The target here is a DUF3576 domain-containing protein from Sphingomonadaceae, and the binder is a 79-residue minibinder built mostly from helices. Every structure and every binding effect described below comes from computation; none was measured at the bench.

Target sequence: MRPTLARTALLIASTGLSLGACQSNNVAPVGMAPAVTNQIGVNTYLWRAAIDTVSFAPLLTADSAGGVIVTDWYSSPNAPGERVKLTVSILDAQLRADAVRVNAVREVNQAGSWVSAPVSAATVQKLEDIILVRARDIRRATVAPS

Starting binder sequence: QNEEEEFFSSYSPLQLFIYLLLFMGLDDELSDAAFKFYLSSKRGPSKKEEKEFKKAIKKAPKKDRKELKKFLKKVKKER

This is the structural model for those sequences.
Amino acid sequence: MRPTLARTALLIASTGLSLGACQSNNVAPVGMAPAVTNQIGVNTYLWRAAIDTVSFAPLLTADSAGGVIVTDWYSSPNAPGERVKLTVSILDAQLRADAVRVNAVREVNQAGSWVSAPVSAATVQKLEDIILVRARDIRRATVAPS
Amino acid sequence: QNEEEEFFSSYSPLQLFIYLLLFMGLDDELSDAAFKFYLSSKRGPSKKEEKEFKKAIKKAPKKDRKELKKFLKKVKKER
Repeated sequence: MRPTLARTALLIASTGLSLGACQSNNVAPVGMAPAVTNQIGVNTYLWRAAIDTVSFAPLLTADSAGGVIVTDWYSSPNAPGERVKLTVSILDAQLRADAVRVNAVREVNQAGSWVSAPVSAATVQKLEDIILVRARDIRRATVAPS
Repeated sequence: QNEEEEFFSSYSPLQLFIYLLLFMGLDDELSDAAFKFYLSSKRGPSKKEEKEFKKAIKKAPKKDRKELKKFLKKVKKER
């Protein structure tokens, strides 16, 4: 068996060069957080805007992977016989008008029981528009900080 | 004073507006005026929208006017 001796030595040299090219001194782009580089599936600006919009109420669920925020019941100090619960769904990775949906449940206390009360469609629409505007503001501040 | 300062310090202008929408039972005209004033203030001077919101506040129930005026002041102070 007389194989040429050009076998293993060449493979070792190739592997060593790859490791040296990693350049640990600039492993991540400057100005980017490593954990945040995976924003492909969820629009971060919509998520942050949604949190800001509903954070007046306690949060039950904040699933950033699924794009869903659910609040607990919240009552106004001025109207303790009323309470609201909000659900925000982020439906698209793009920052567009249809990318966010708000659902609001309002109840009023009648004789010790909580009963459903209406929430106007205009109120729900304004909540969605607020989230969109806030998301655009956050994006503008992030892309052009000055 | 403490009630007003506590309300301002507890909520951002955005959060205060959402709170007002959900709990004060604002009619559509009043909520639209407040919304347009808030949005226009983000883009610069909002004299027209401010006037319309002030007019709408005067038509609102007296019990609601104090909170609406706090919102007006908070938005103007922030921008």

In the starting model, helices 2 and 3 of the binder do most of the work. On helix 2, Leu14, Phe17 and Ile18 lie against the target's Ile130, and Ile18 also reaches target Thr53, Phe56 and Leu127. Leu22 and Phe23 cover a second patch that includes target Phe56, Tyr74 and Val84. On helix 3, Phe35 meets target Asp129 and Ile130, while Leu39 meets target Val133. Charges frame this greasy core: binder Asp32 pairs with target Lys126, and binder Lys42 pairs with target Asp137. This design is the first baseline, and each variant is compared with the baseline of its moment.

The first variant carries L21T. Leu21 sits on helix 2, where its side chain rests against target Lys126. When L21T is modeled, the complex with the target is predicted to be destabilized, so the baseline stays. The model gives no dependable placement for Thr21, so its contacts can't be read. A likely reason is that threonine is smaller and more polar than leucine, and offers less greasy surface.

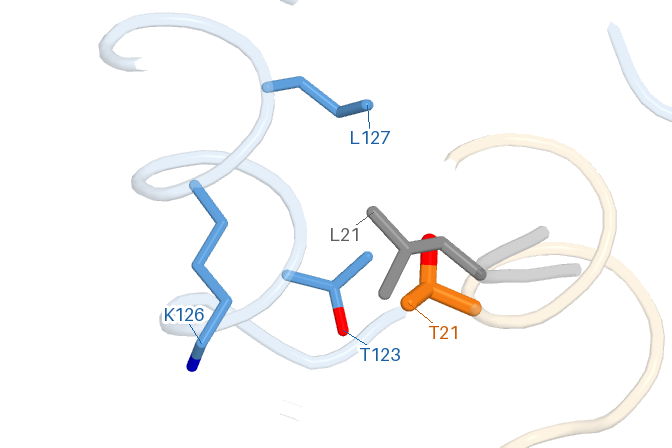
The L21T variant modelled in complex with the target, with the old side chain in gray, the new one in orange and target residues Thr123, Lys126 and Leu127 in blue. The close-ups each come from a single predicted structure, whose polar contacts are dashed; the discussion ignores those that don't recur across predictions.

The next variant combines L14R and M24G. Leu14, on helix 2, packs against target Ile130 and Arg134; Met24, in the loop after that helix, has no steady target contact. All told, the L14R, M24G variant is predicted to bind the target more strongly, and both mutations enter the baseline. Arg14 keeps its contact with Ile130 and gains a salt bridge with target Asp52, which may outweigh its closeness to the like-charged Arg134. Gly24 still touches nothing, and the pair was not tested apart.

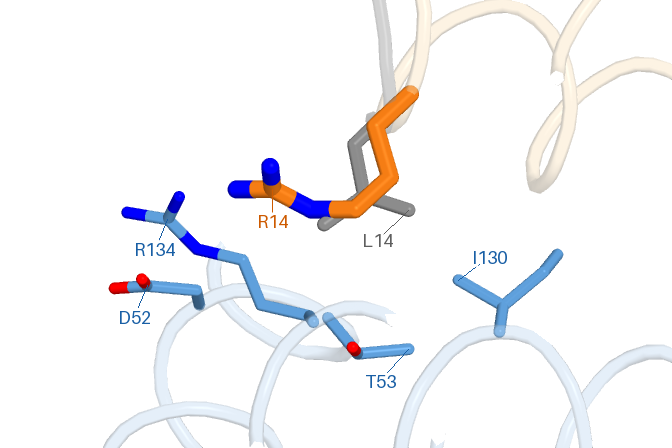
The L14R mutation, modelled in complex with the target, beside target residues Asp52, Thr53, Ile130 and Arg134.

Now Y11W and D32Q go in together. Tyr11, in a loop, only grazes target Tyr74, while Asp32, on helix 3, forms a salt bridge with target Lys126. When Y11W and D32Q are introduced into the baseline, predicted binding holds steady, and neither is kept. Trp11 makes the same marginal contact as Tyr11. Gln32 loses the charge pairing but hydrogen-bonds to Lys126 and packs against it, which may be why the swap costs so little.

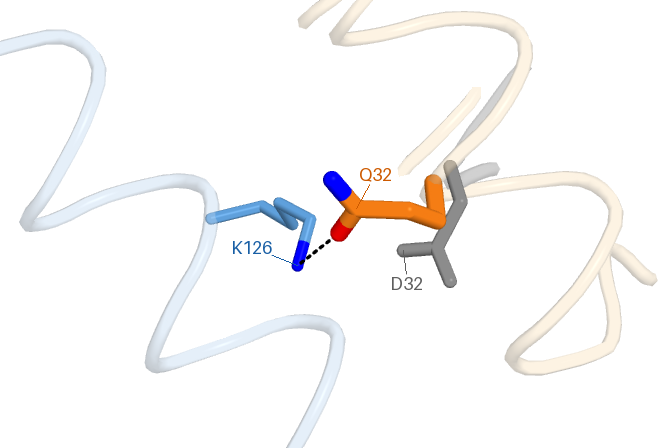
The D32Q mutation, modelled in complex with the target, beside target residue Lys126.

The following variant pairs F23Y with Y38E. Phe23, near the end of helix 2, packs against target Tyr74, Glu82 and Val84; Tyr38, on helix 3, has only a marginal contact with target Ile130. The model suggests that F23Y with Y38E leaves affinity for the target far lower than before, and the baseline stands. Neither new side chain has a trustworthy position. Tyr23 brings a polar hydroxyl and Glu38 a charge to largely greasy surroundings, so either could plausibly hurt, and the variant can't say which does.

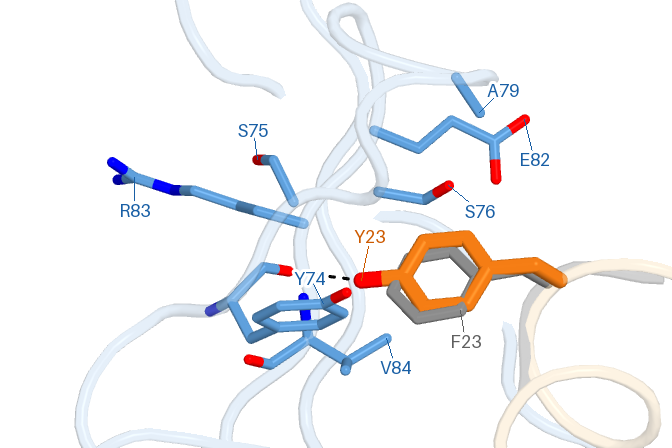
The F23Y mutation, modelled in complex with the target, beside target residues Tyr74, Ser75, Ser76, Ala79, Glu82, Arg83 and Val84.

S31I is a single mutation. Ser31, at the start of helix 3, packs against target Lys126. The predicted interaction between the target and the S31I variant benefits, and Ile31 joins the baseline. It keeps the Lys126 contact and adds target Ala122. The larger, greasier side chain probably covers more of the target here than serine can.

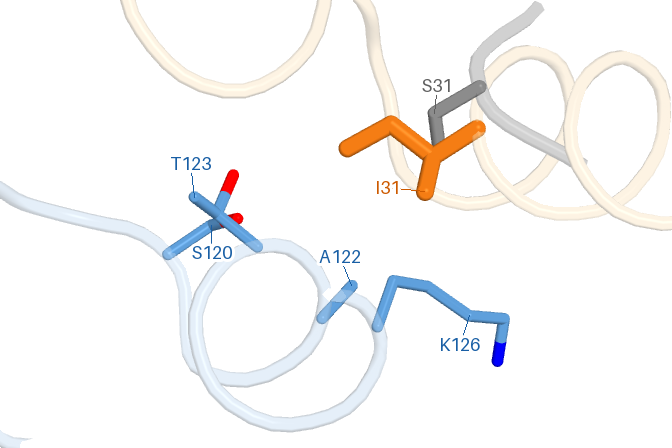
The S31I variant, modelled in complex with the target, beside target residues Ser120, Ala122, Thr123 and Lys126.

Next come Y38F and K42L, both on helix 3. Tyr38 now packs against target Ile130, and Lys42 holds a salt bridge with target Asp137. When Y38F and K42L are modeled together, the complex is predicted to be destabilized, and both are dropped. Phe38 still packs against Ile130, whereas Leu42 loses the salt bridge and only grazes target Val133 and Asp137. The lost charge pair is the more visible change, though the two mutations were not separated.

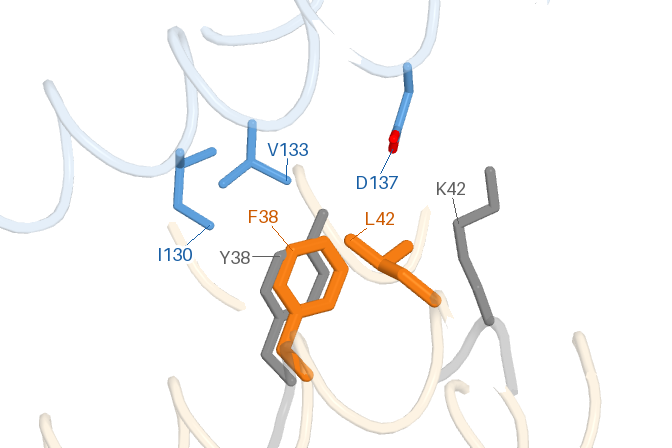
The Y38F and K42L mutations, modelled in complex with the target, beside target residues Ile130, Val133 and Asp137.

A larger bundle follows: R14N, L22Q, I31M and K42Q. Arg14 packs against target Ile130, Leu22 against target Phe56 and Val84, and Ile31 against target Ala122 and Lys126, while Lys42 pairs with target Asp137. All told, this variant is predicted to bind the target much more weakly, and the baseline is unchanged. The whole pose shifts. Asn14 moves to target Thr53, Gln22 and Met31 make only fleeting contacts, and Gln42 has no steady one. Putting polar glutamine in a greasy patch and removing the charge at 42 are both plausible causes, but the blame can't be divided.

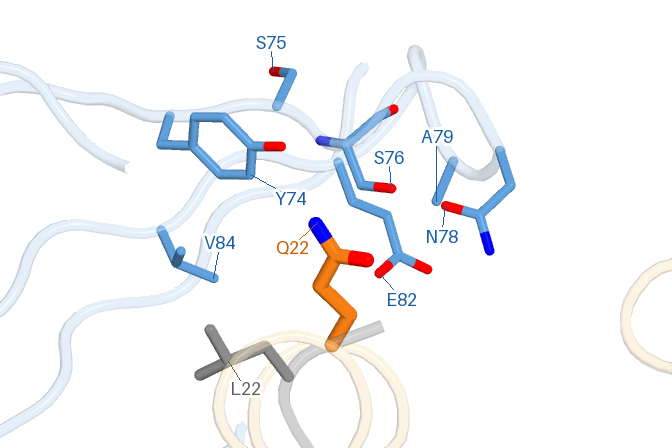
The L22Q mutation, modelled in complex with the target, beside target residues Tyr74, Ser75, Ser76, Asn78, Ala79, Glu82 and Val84.

N2S changes the loop at the binder's start, where Asn2 has no steady contact with the target. When N2S is introduced into the baseline, predicted binding holds steady, and the mutation is not kept. Ser2 has no steady contact either, so a small polar swap here has little to act on.

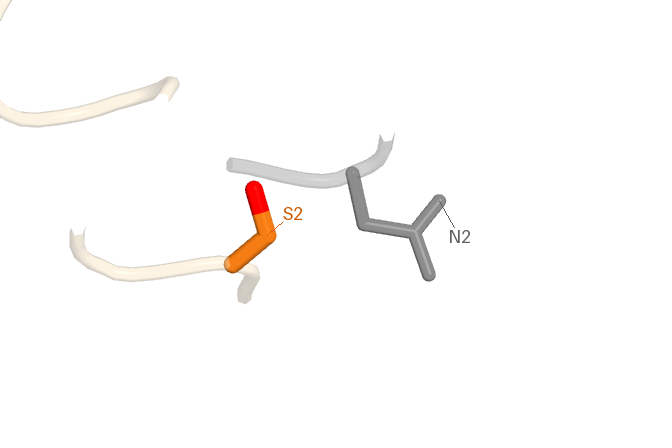
The N2S variant, modelled in complex with the target, with the old binder laid onto the new pose and no target residue close enough to be drawn.

S10I and Y38W are tested together. Ser10, on helix 1, makes no steady target contact, and Tyr38 packs against target Ile130. The model suggests that S10I with Y38W leaves affinity for the target higher than before, so both are carried forward. Trp38 keeps Ile130 and adds target Val133, plausibly because its aromatic side chain is larger. Ile10 still touches no target residue, but its share in the gain remains untested.

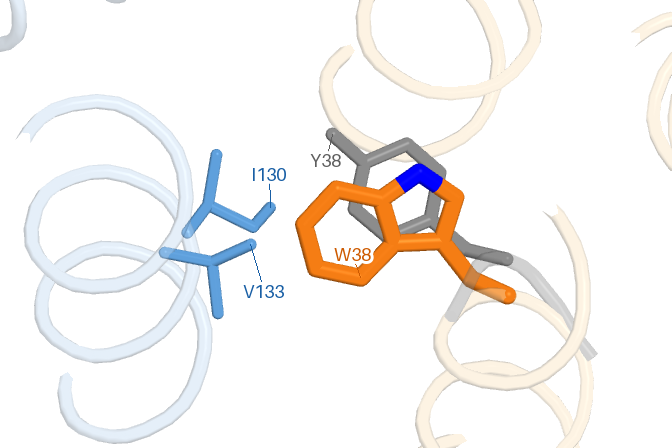
The Y38W mutation, modelled in complex with the target, beside target residues Ile130 and Val133.

E3P alters helix 1 at Glu3, which has no steady target contact. The predicted interaction between the target and the E3P variant is unaffected, and the baseline keeps Glu3. Pro3 makes no steady contact either, in keeping with a position away from the interface.

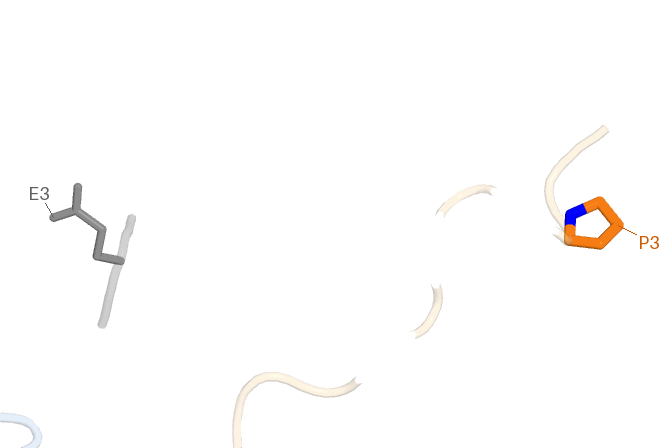
The E3P variant, modelled in complex with the target, with the old binder laid onto the new pose and no target residue close enough to be drawn.

I31V and D32Y fall side by side on helix 3. Ile31 packs against target Ala122 and Lys126, and Asp32 holds its salt bridge with Lys126. When I31V and D32Y are modeled, the complex is predicted to be strongly destabilized, and neither is kept. Neither new residue is placed reliably. Tyr32 cannot supply the negative charge that pairs with Lys126, and Val31 is slightly smaller than isoleucine; the first looks the heavier loss, but that is only an inference.

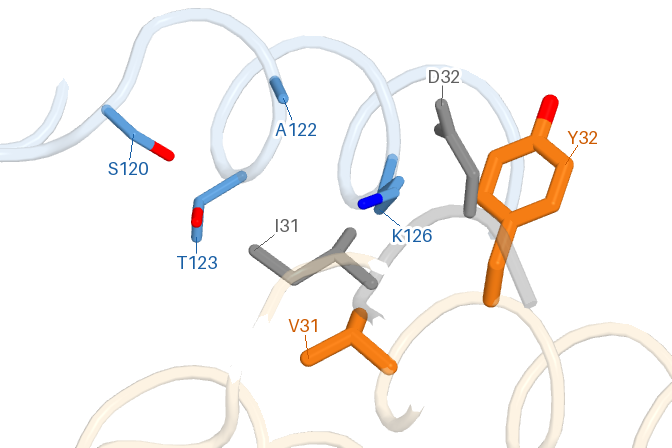
The I31V and D32Y mutations, modelled in complex with the target, beside target residues Ser120, Ala122, Thr123 and Lys126.

Four mutations arrive at once: F8R, F17L, Y19L and G25D. Phe8, on helix 1, and Gly25, in the loop after helix 2, have no steady target contact. Phe17 and Tyr19, both on helix 2, pack against target Ile130 and Ser76 respectively. All told, this variant is predicted to bind the target more strongly, and all four enter the baseline. Leu17 keeps Ile130, Leu19 moves to target Phe56, and Arg8 touches nothing steadily. Asp25 forms a salt bridge with target Arg106, the clearest new contact, though no single mutation can claim the gain.

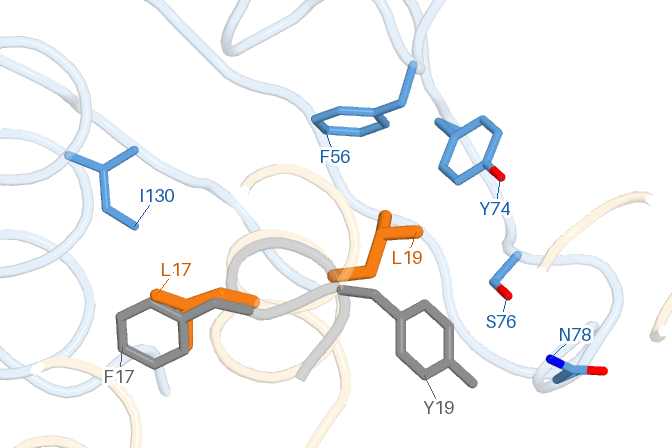
The F17L and Y19L mutations, modelled in complex with the target, beside target residues Phe56, Tyr74, Ser76, Asn78 and Ile130.

E52A, on helix 4, and K73R, on helix 5, both replace residues without steady target contacts. When they are introduced into the baseline, predicted binding holds steady, and neither is adopted. Ala52 and Arg73 don't reach the target steadily either, which fits the flat result.

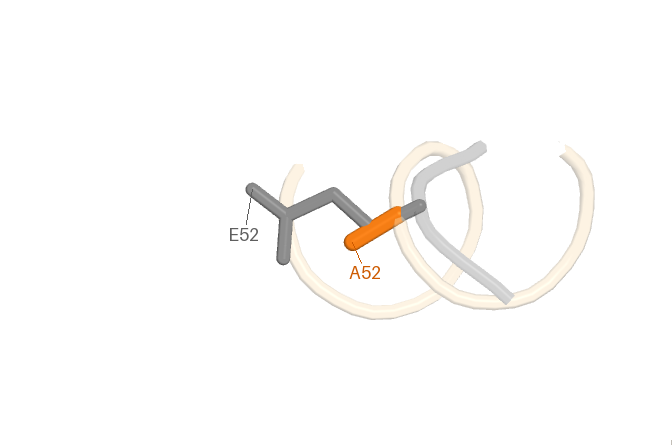
The E52A mutation, modelled in complex with the target, with no target residue close enough to be drawn.

Q15E and S41A come next. Gln15, on helix 2, just brushes target Ser55, and Ser41, on helix 3, has no steady target contact. The model suggests that Q15E with S41A leaves affinity for the target where it was, and the baseline stays. Glu15 brushes Ser55 just as lightly and Ala41 remains uninvolved, so little changes at either position.

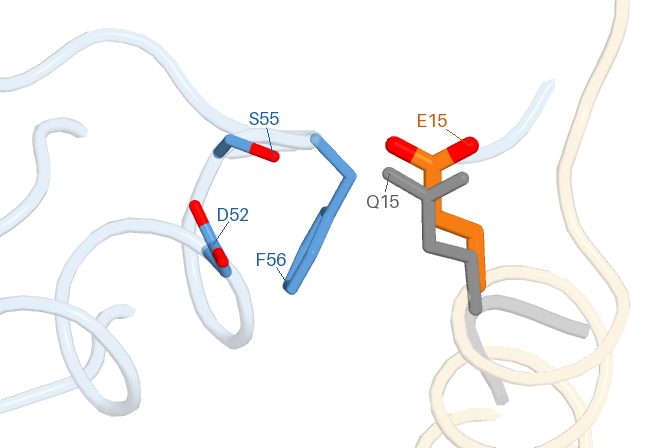
The Q15E mutation, modelled in complex with the target, beside target residues Asp52, Ser55 and Phe56.

F35L stands alone. Phe35, in the middle of helix 3, packs against target Lys126, Asp129 and Ile130. The predicted interaction between the target and the F35L variant suffers badly, and Phe35 stays. Leu35 retains only Lys126, and Leu22 also loses its packing on target Phe56 and Leu127. The smaller side chain, lacking an aromatic ring, probably can't cover the same surface.

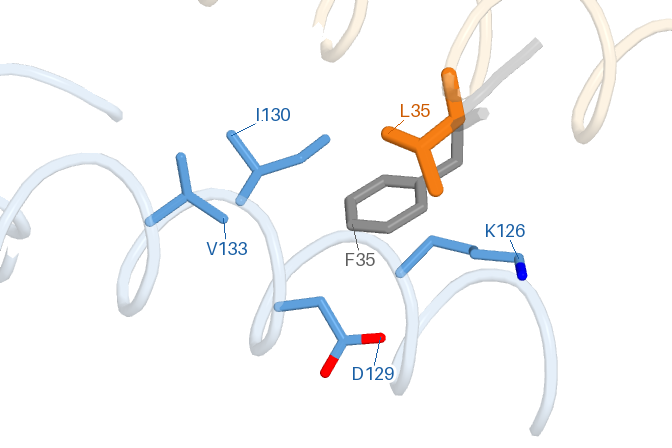
The F35L variant, modelled in complex with the target, beside target residues Lys126, Asp129, Ile130 and Val133.

L21F and G24Q are introduced together. Leu21 now hydrogen-bonds through its backbone to target Thr123, and Gly24 has no steady target contact. When L21F and G24Q are modeled, the complex is predicted to be destabilized, and the baseline is retained. Phe21 packs against target Lys126 and Ile130, but the backbone hydrogen bond disappears, as do Leu22's packing on Phe56 and Ile31's on Ala122. The bulkier ring may disturb its neighbors; Gln24 touches nothing steadily, yet its part can't be excluded.

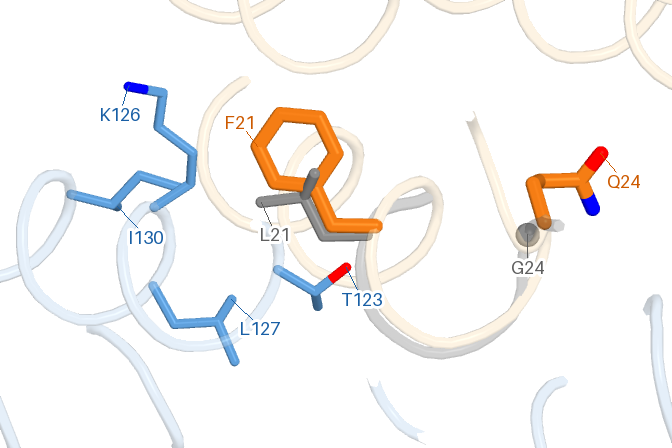
The L21F and G24Q mutations, modelled in complex with the target, beside target residues Thr123, Lys126, Leu127 and Ile130.

The best design overall is therefore the baseline set by F8R, F17L, Y19L and G25D, which also carries L14R, M24G, S31I, S10I and Y38W. Its predicted binding is far stronger than that of the starting design.

Final binder sequence: QNEEEEFRSIYSPRQLLILLLLFGDLDDELIDAAFKFWLSSKRGPSKKEEKEFKKAIKKAPKKDRKELKKFLKKVKKER

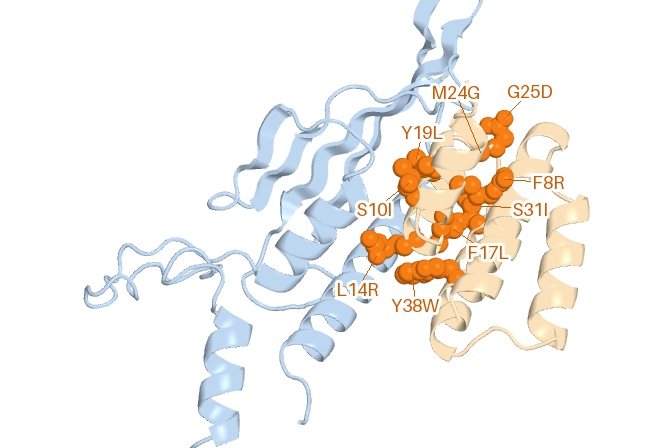
The whole final complex, with the target in pale blue, the binder in pale orange and the side chains that differ from the start as orange spheres.

What does this target want from a binder? The predictions favor a greasy face on helices 2 and 3, bordered by well-placed charges. Around target Ile130 and Val133, position 35 needs phenylalanine, since leucine alone costs a great deal, and position 38 looks best as tryptophan, although every test there came with a partner. Position 31 favors isoleucine over serine, the one clean gain from a single mutation. Position 21 favors leucine: threonine is worse by itself, and phenylalanine is worse alongside G24Q. Near target Phe56 and Val84, greasy residues at 22 and 23 appear to suit the surface, though glutamine and tyrosine there were tried only in combinations.

For the charges, a lysine at 42 facing target Asp137 seems worth keeping, since both variants that lose it are predicted to be weaker, each with other changes present. An acid at 32 suits target Lys126; glutamine seems tolerable, whereas tyrosine appears in a much weaker pair. Arg14 and Asp25 arrived in improved combinations, facing target Asp52 and Arg106, but Arg14's salt bridge is absent from the final model, so its value is less certain. The predictions advise against shrinking the aromatic at 35 and caution against polar or charged replacements in the greasy core. Changes at 2, 3, 52 and 73, away from the contact surface, offer little to gain.